Q: What is the target, and where is its site?

A: It is a bacterial DUF6855 domain-containing protein. The site combines helices with nearby strands, loops and both chain ends.

Q: The target sequence is: MIQKLYTPSKRKTFHFGFSLDDEFITITTEKGYEHQYLKRALEDLYLWLWEEKQGGWVFLGSTGEENTPQPETVEAWARAKENPIGGFYGITAGRKGRFSSYIPSILEFQGFAEIENKSQNIRMRALSA

The starting binder, a nanobody, is: QVQLVESGGGLVQAGGSLRLSCVVSGSTFSIFMSGWYRQAPGKQRELVAAIVGDRVLKYVDSVKGRFTISKDNAKKTVYLQMNSLKPEDTADYFCNLILQRYGREDVWGQGTQVTVSS

How should I read the results?

A: Every structure and binding outcome is computed from a model, not measured. Numbering is sequential along each chain, with no antibody scheme. Each mutant is built from and compared with the working design, the best so far.

Q: What does Tyr102Phe do in the binder's CDR3?

A: The predicted effect is neutral, so Tyr102 stays. Tyrosine rests against target Met1. Phenylalanine also reaches target Ile2 and Phe16 and makes a backbone hydrogen bond to Gln110, but these extra contacts bring no clear gain.

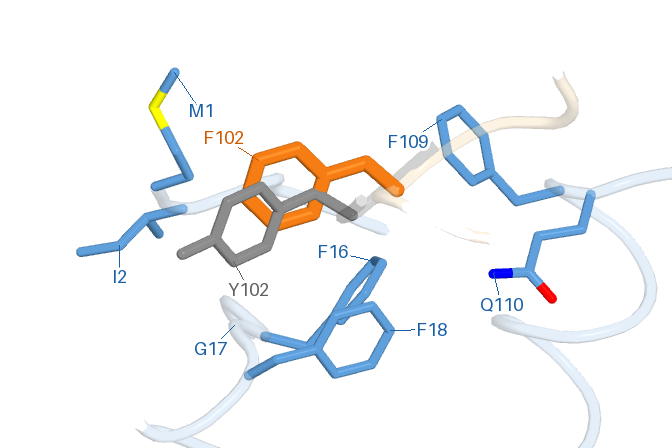
Tyr102Phe near target Met1, Ile2, Phe16 and Gln110, with the old side chain gray, the new one orange and target residues blue. In every panel, a dashed line is a polar contact in that particular model; a bond that most other predictions lack is treated as absent in the text.

Q: What about Leu57Tyr in CDR2?

A: It is predicted to bind far better and becomes the working design. Leucine lies against target Tyr46. Tyrosine extends that contact to target Leu47, Trp50 and Ala129, and hydrogen-bonds to Tyr46 and the Ala129 backbone. A ring tipped with a hydroxyl seems to suit this hydrophobic patch with polar partners, outweighing the loss of binder Ser30's hydrogen bond to target Lys39.

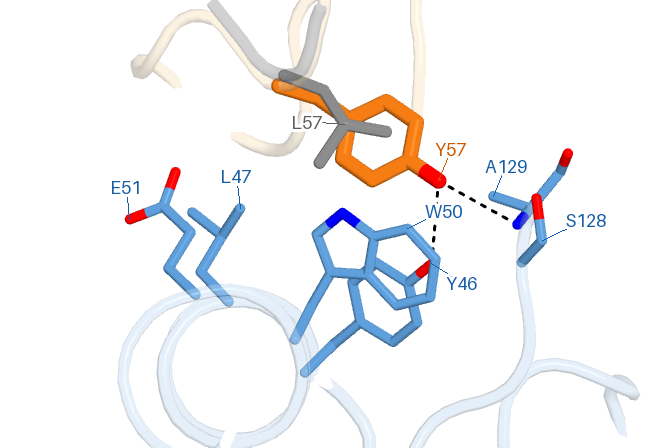
Leu57Tyr with target Tyr46, Leu47, Trp50 and Ala129.

Q: And Gly53Tyr, Ile98Val and Tyr102Trp together?

A: The modelled interface deteriorates sharply, and the mutant is dropped. Tyr53 gains packing against target Arg40 and Glu43, Val98 still meets target Phe112, and Trp102 keeps target Met1 while trading Gln3 for Ile2. These contacts do not explain the decline.

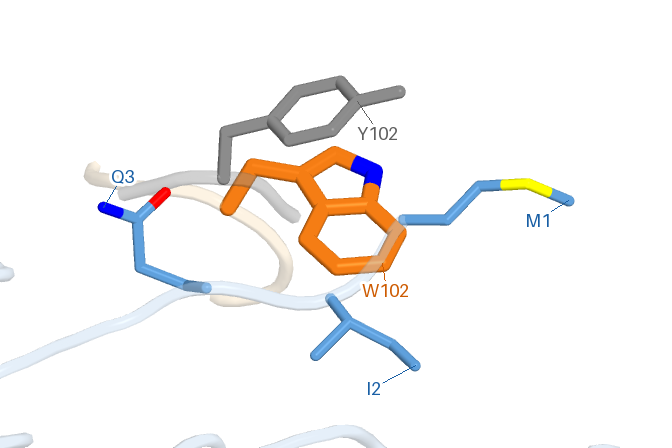
Tyr102Trp beside target Met1, Ile2 and Gln3.

Q: How does Phe32Tyr with Tyr102Ile fare?

A: The pair is predicted to destabilize the complex greatly and is not kept. Phe32, in CDR1, normally sits against target Glu43, Tyr46 and Phe112, and Tyr102 against target Met1 and Gln3. The mutant cannot be placed reliably. A hydroxyl at position 32 may be hard to bury, but either replacement could be responsible.

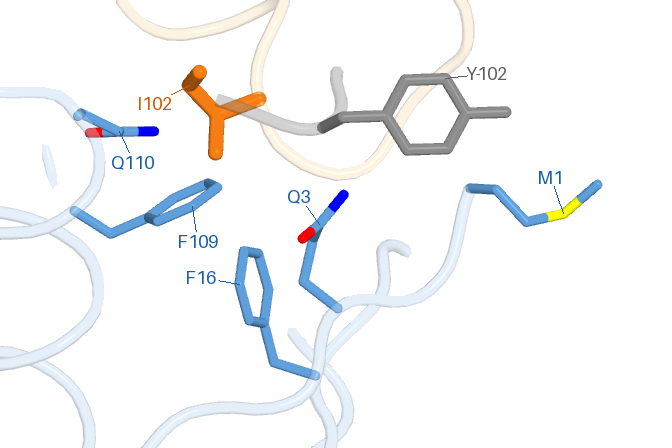
Tyr102Ile with target Met1, Gln3 and Phe16.

Q: What happens with Ile31Lys, Tyr57Thr and Gln100His?

A: The predicted effect is strongly negative, so the working design stands. Ile31 only grazes the target, but Gln100 hydrogen-bonds to target Gln110, and threonine is probably too short to reproduce Tyr57's contacts. The new binding arrangement is too uncertain to check this.

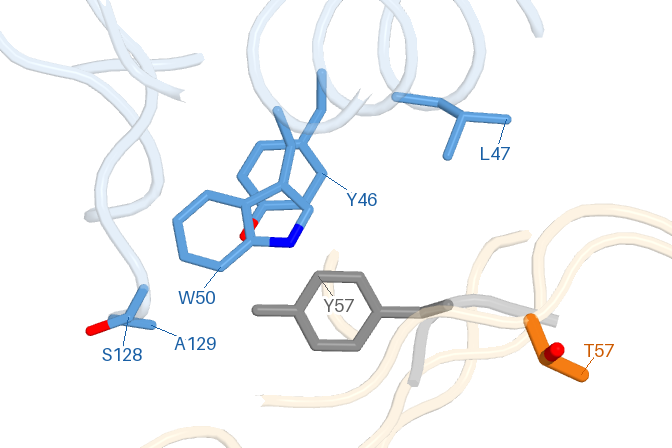
Tyr57Thr with target Tyr46, Trp50 and Ala129.

Q: And Phe32Tyr, Arg55Val and Ile98Leu?

A: This mutant is predicted to bind far worse and is set aside. Beforehand, Arg55 leans on target Leu47, while Phe32 and Ile98 share target Phe112. No dependable pose emerges afterward. Phe32Tyr is again a suspect, though not an isolated one.

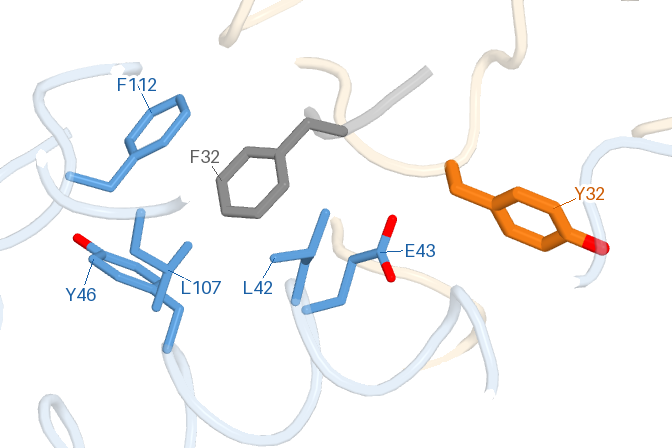
Phe32Tyr overlaid on the earlier design's pose, near target Glu43, Tyr46 and Phe112.

Q: What do Met33Ser and Arg55Ser do?

A: They are predicted to destabilize the complex severely and are discarded. Met33 only brushes target Ala129, and Arg55 contacts target Leu47. Short serines might remove packing or loop support, but the mutant's position on the target is unresolved.

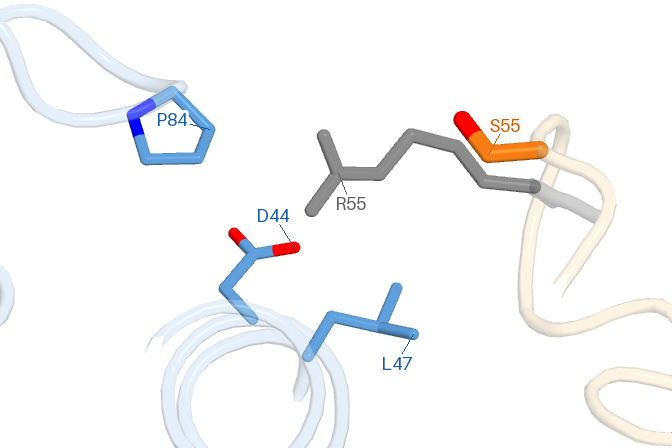
Arg55Ser overlaid on the earlier design's pose, near target Asp44, Leu47 and Pro84.

Q: How about Phe29Lys, Ile98Phe and Tyr102Thr?

A: The modelled interface deteriorates greatly, and none is kept. The binder sits differently. Position 29 leaves target Asp22 to hydrogen-bond with the Gly111 backbone, position 98 moves from target Phe112 to Trp50, and position 102 gives up target Met1 and Gln3 for a faint touch on Gln54.

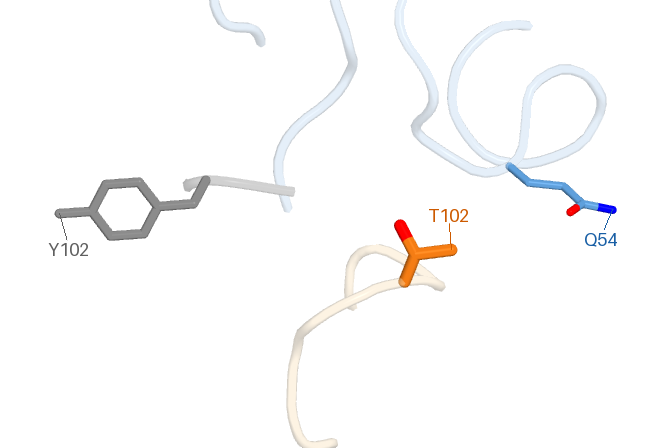
Tyr102Thr near target Gln54, with the old binder overlaid on the new pose.

Q: What comes of Ile31Thr with Ile98Lys?

A: Predicted binding is about the same, so the working design is unchanged. Position 31 remains marginal, and binder Tyr102 loses target Gln3. Lys98 meets target Phe112 as isoleucine does, perhaps through the hydrocarbon part of its side chain.

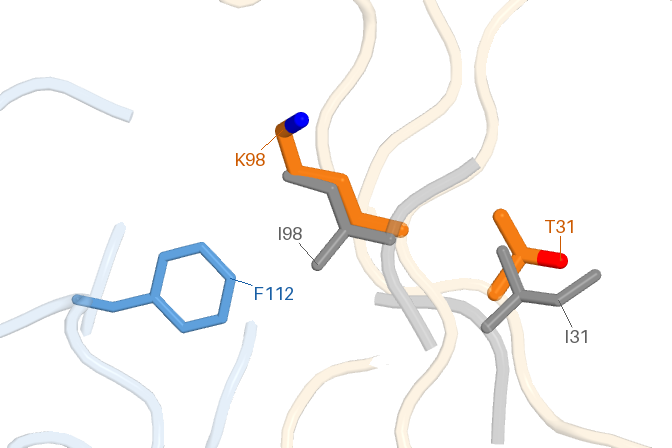
Ile98Lys and Ile31Thr with target Phe112.

Q: And Gly103Tyr in CDR3?

A: The predicted effect is negative, and glycine stays. Tyrosine turns a glancing contact with target Phe109 into packing, and binder Tyr102 gains target Gly17 and a hydrogen bond to the Met1 backbone. However, Tyr102 loses target Gln3 and binder Tyr57 loses its packing on target Ala129, suggesting that the added bulk shifts the fit elsewhere.

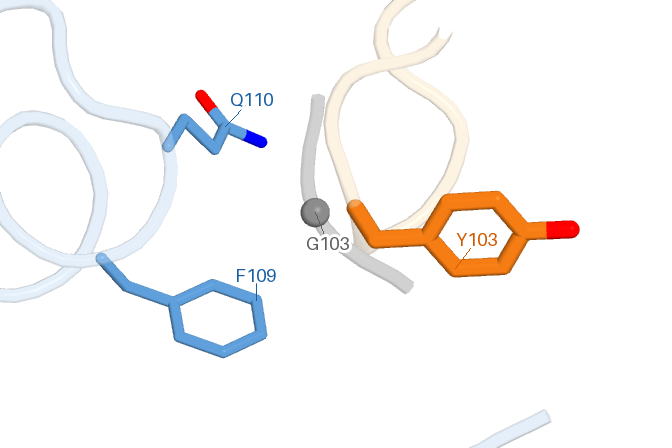
Gly103Tyr beside target Phe109 and Gln110.

Q: What about Ile31Val, Val52Ile and Tyr102Leu?

A: The modelled interface improves, and all three enter the working design. Val31 stays peripheral, and Ile52 keeps valine's contacts with target Glu43, Tyr46 and Leu47. Leu102 retains target Met1 and Gln3, adds Ile2, Phe16, Gly17 and Phe18, and forms a backbone hydrogen bond to Gln110. Leucine may fit this largely nonpolar patch more snugly than a ring, although the gain belongs to the set.

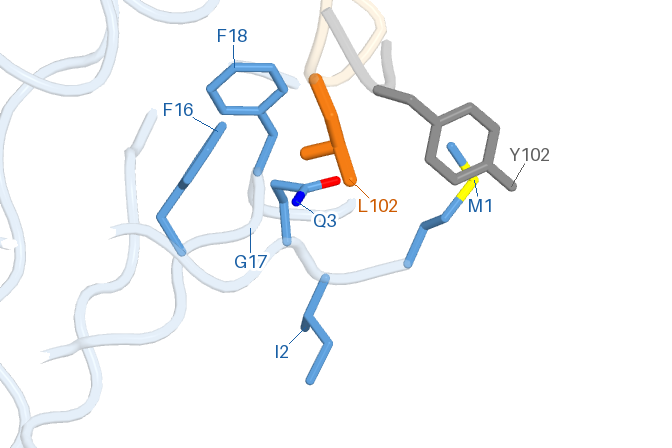
Tyr102Leu among target Met1, Ile2, Gln3, Phe16, Gly17 and Phe18.

Q: How do Phe32Ile, Leu102Phe and Arg104Lys fare?

A: The mutant is predicted to bind much worse and is dropped. It alters Leu102's patch along with Phe32 and Arg104, which both rest on target Phe112. Without a trustworthy pose, the cause remains open.

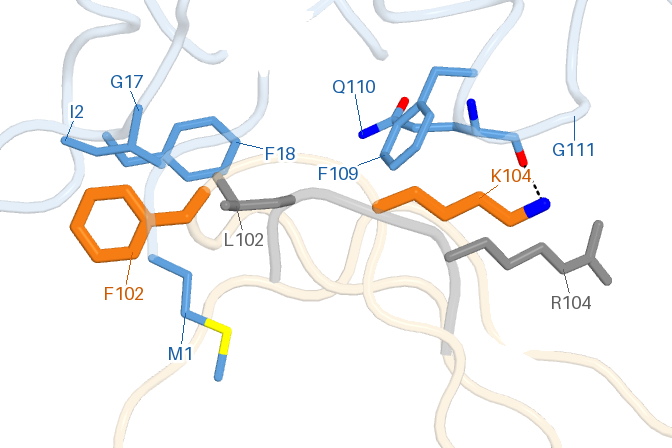
Leu102Phe and Arg104Lys near target Met1, Phe18 and Gln110.

Q: And Phe29Ile, Tyr57Trp and Leu102Ser?

A: The predicted effect is strongly negative, so none carries forward. Ile29 loosens contact with target Asp22. Trp57 covers tyrosine's patch without its hydrogen bonds, and Ser102 keeps its backbone bond but packs only against target Met1 and Phe16. These losses plausibly outweigh binder Gln100's new backbone hydrogen bond to target Lys39.

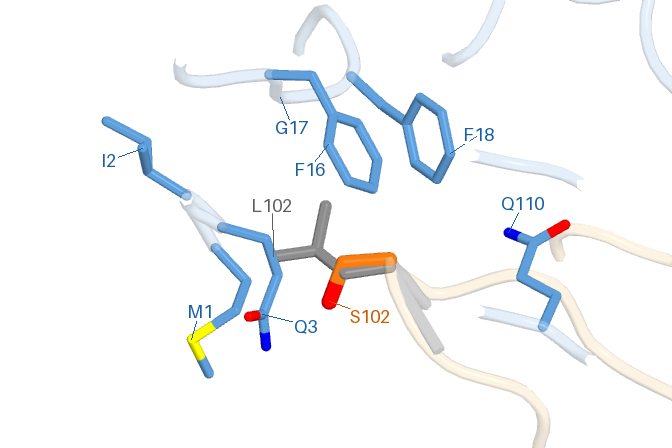
Leu102Ser with target Met1, Phe16 and Gln110.

Q: What does Tyr57Gln do alone?

A: It is predicted to destabilize the complex greatly, and tyrosine stays. Glutamine holds no steady contact, forfeiting the packing on target Tyr46, Trp50 and Ala129 and the accompanying hydrogen bonds. A flexible polar side chain apparently cannot stand in for the ring and its hydroxyl.

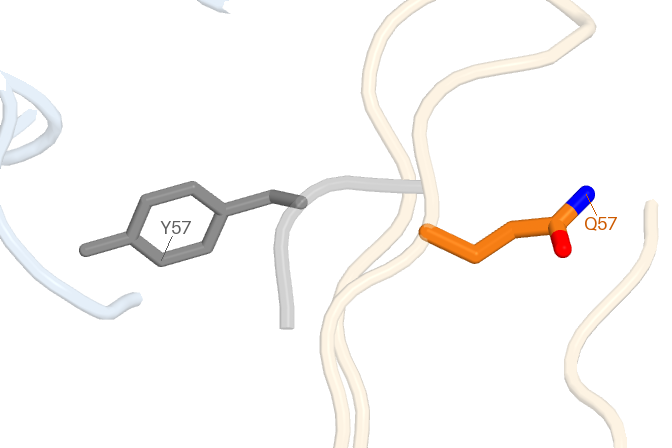
Tyr57Gln with the old binder overlaid on the new pose and no target residue near enough to draw.

Q: What happens with Ser30Gly and Gly53Arg?

A: The pair is predicted to stabilize the complex and joins the working design. Gly30 keeps the backbone hydrogen bond to target Asp22 but loses serine's side-chain bonds to Asp22 and Lys39. Where glycine hardly reaches target Glu43, Arg53 packs against it and Arg40, despite the latter's like charge. Binder Phe29 gains target Leu20, while Leu102 loses target Gly17. The new packing may outweigh the costs, but neither replacement is isolated.

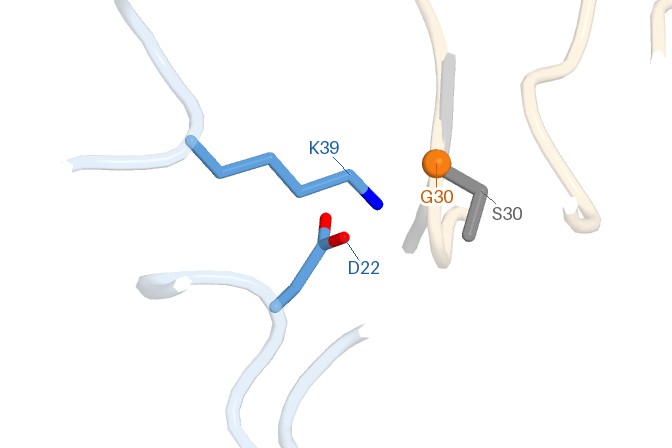
Ser30Gly beside target Asp22 and Lys39.

Q: How about Val31Ile, Phe32Leu and Arg104His?

A: Predicted binding is far worse, and the mutant is set aside. Ile31 restores the starting residue, so suspicion falls on losing Phe32 and Arg104 around target Phe112. The new contacts cannot be assigned with confidence.

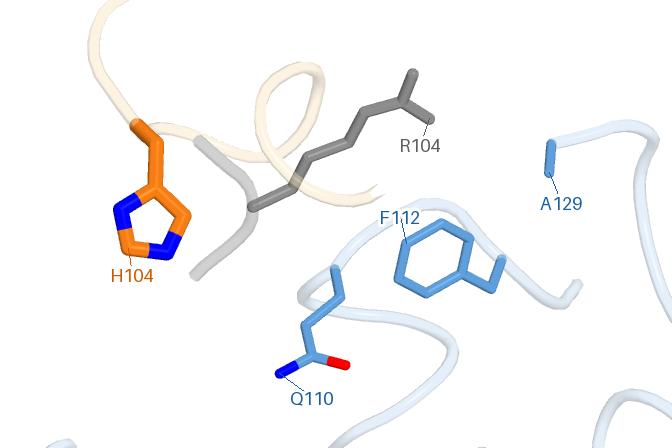
Arg104His overlaid on the earlier design's pose, near target Gln110, Phe112 and Ala129.

Q: And Gly30Asn with Tyr57Ser?

A: The modelled interface deteriorates steeply, and neither is kept. Asn30 loses the backbone bond to target Asp22, and binder Phe29 loses target Leu20 and Asp22. Ser57 merely skims target Leu47, Trp50 and Glu51, probably too short to put its hydroxyl where tyrosine does. Added packing by binder Met33 and Leu102 apparently does not compensate.

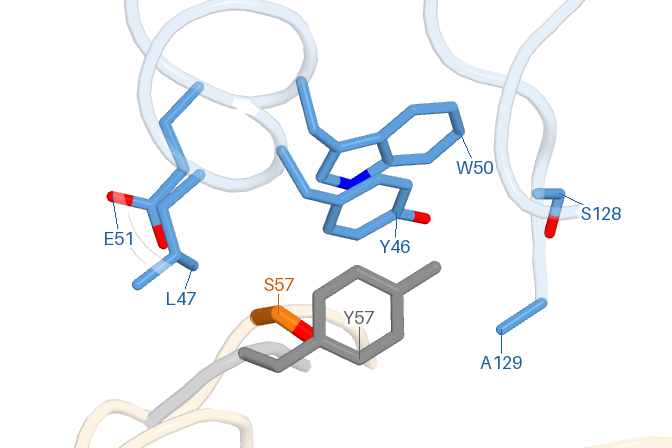
Tyr57Ser with target Tyr46, Leu47, Trp50 and Glu51.

Q: Which design is best overall?

A: The one carrying Ser30Gly, Ile31Val, Val52Ile, Gly53Arg, Leu57Tyr and Tyr102Leu. It is predicted to bind far better than the start, with a confidently modelled interface.

Its sequence is: QVQLVESGGGLVQAGGSLRLSCVVSGSTFGVFMSGWYRQAPGKQRELVAAIIRDRVYKYVDSVKGRFTISKDNAKKTVYLQMNSLKPEDTADYFCNLILQRLGREDVWGQGTQVTVSS

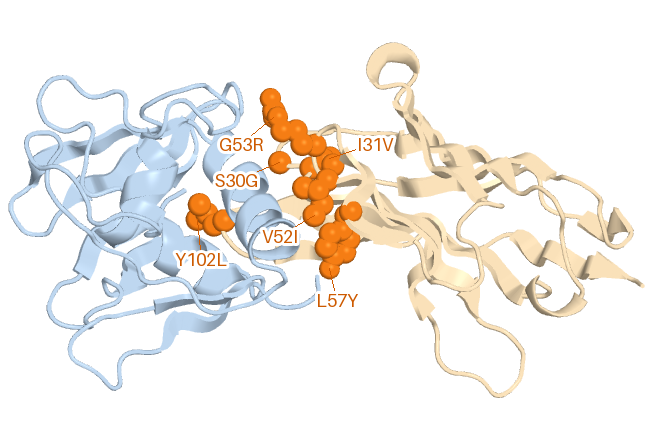
The whole final complex, with the target pale blue, the binder pale orange and side chains that differ from the start as orange spheres.

Q: What does this target want from a binder?

A: Most clearly, the predictions favor tyrosine at binder position 57, combining ring packing and hydrogen bonds at the target's Tyr46, Trp50 and Ala129 patch. Grouped replacements also support leucine at 102 for the nonpolar surface around target Met1 and Phe16, a branched hydrophobic residue at 52, and arginine at 53 paired with glycine at 30.

The predictions also favor retaining binder Phe32 and Arg104 against target Phe112, Phe29 against target Leu20, Gln100 bonded to target Gln110, and Arg55 in its salt bridge with target Glu51, though none is changed alone. Binder positions 31 and 98 appear to allow some variation. The things to avoid are short or flexible polar residues at 57, tyrosine at 103 and, more tentatively, tryptophan at 57, small polar residues at 102 and any replacement of Phe32.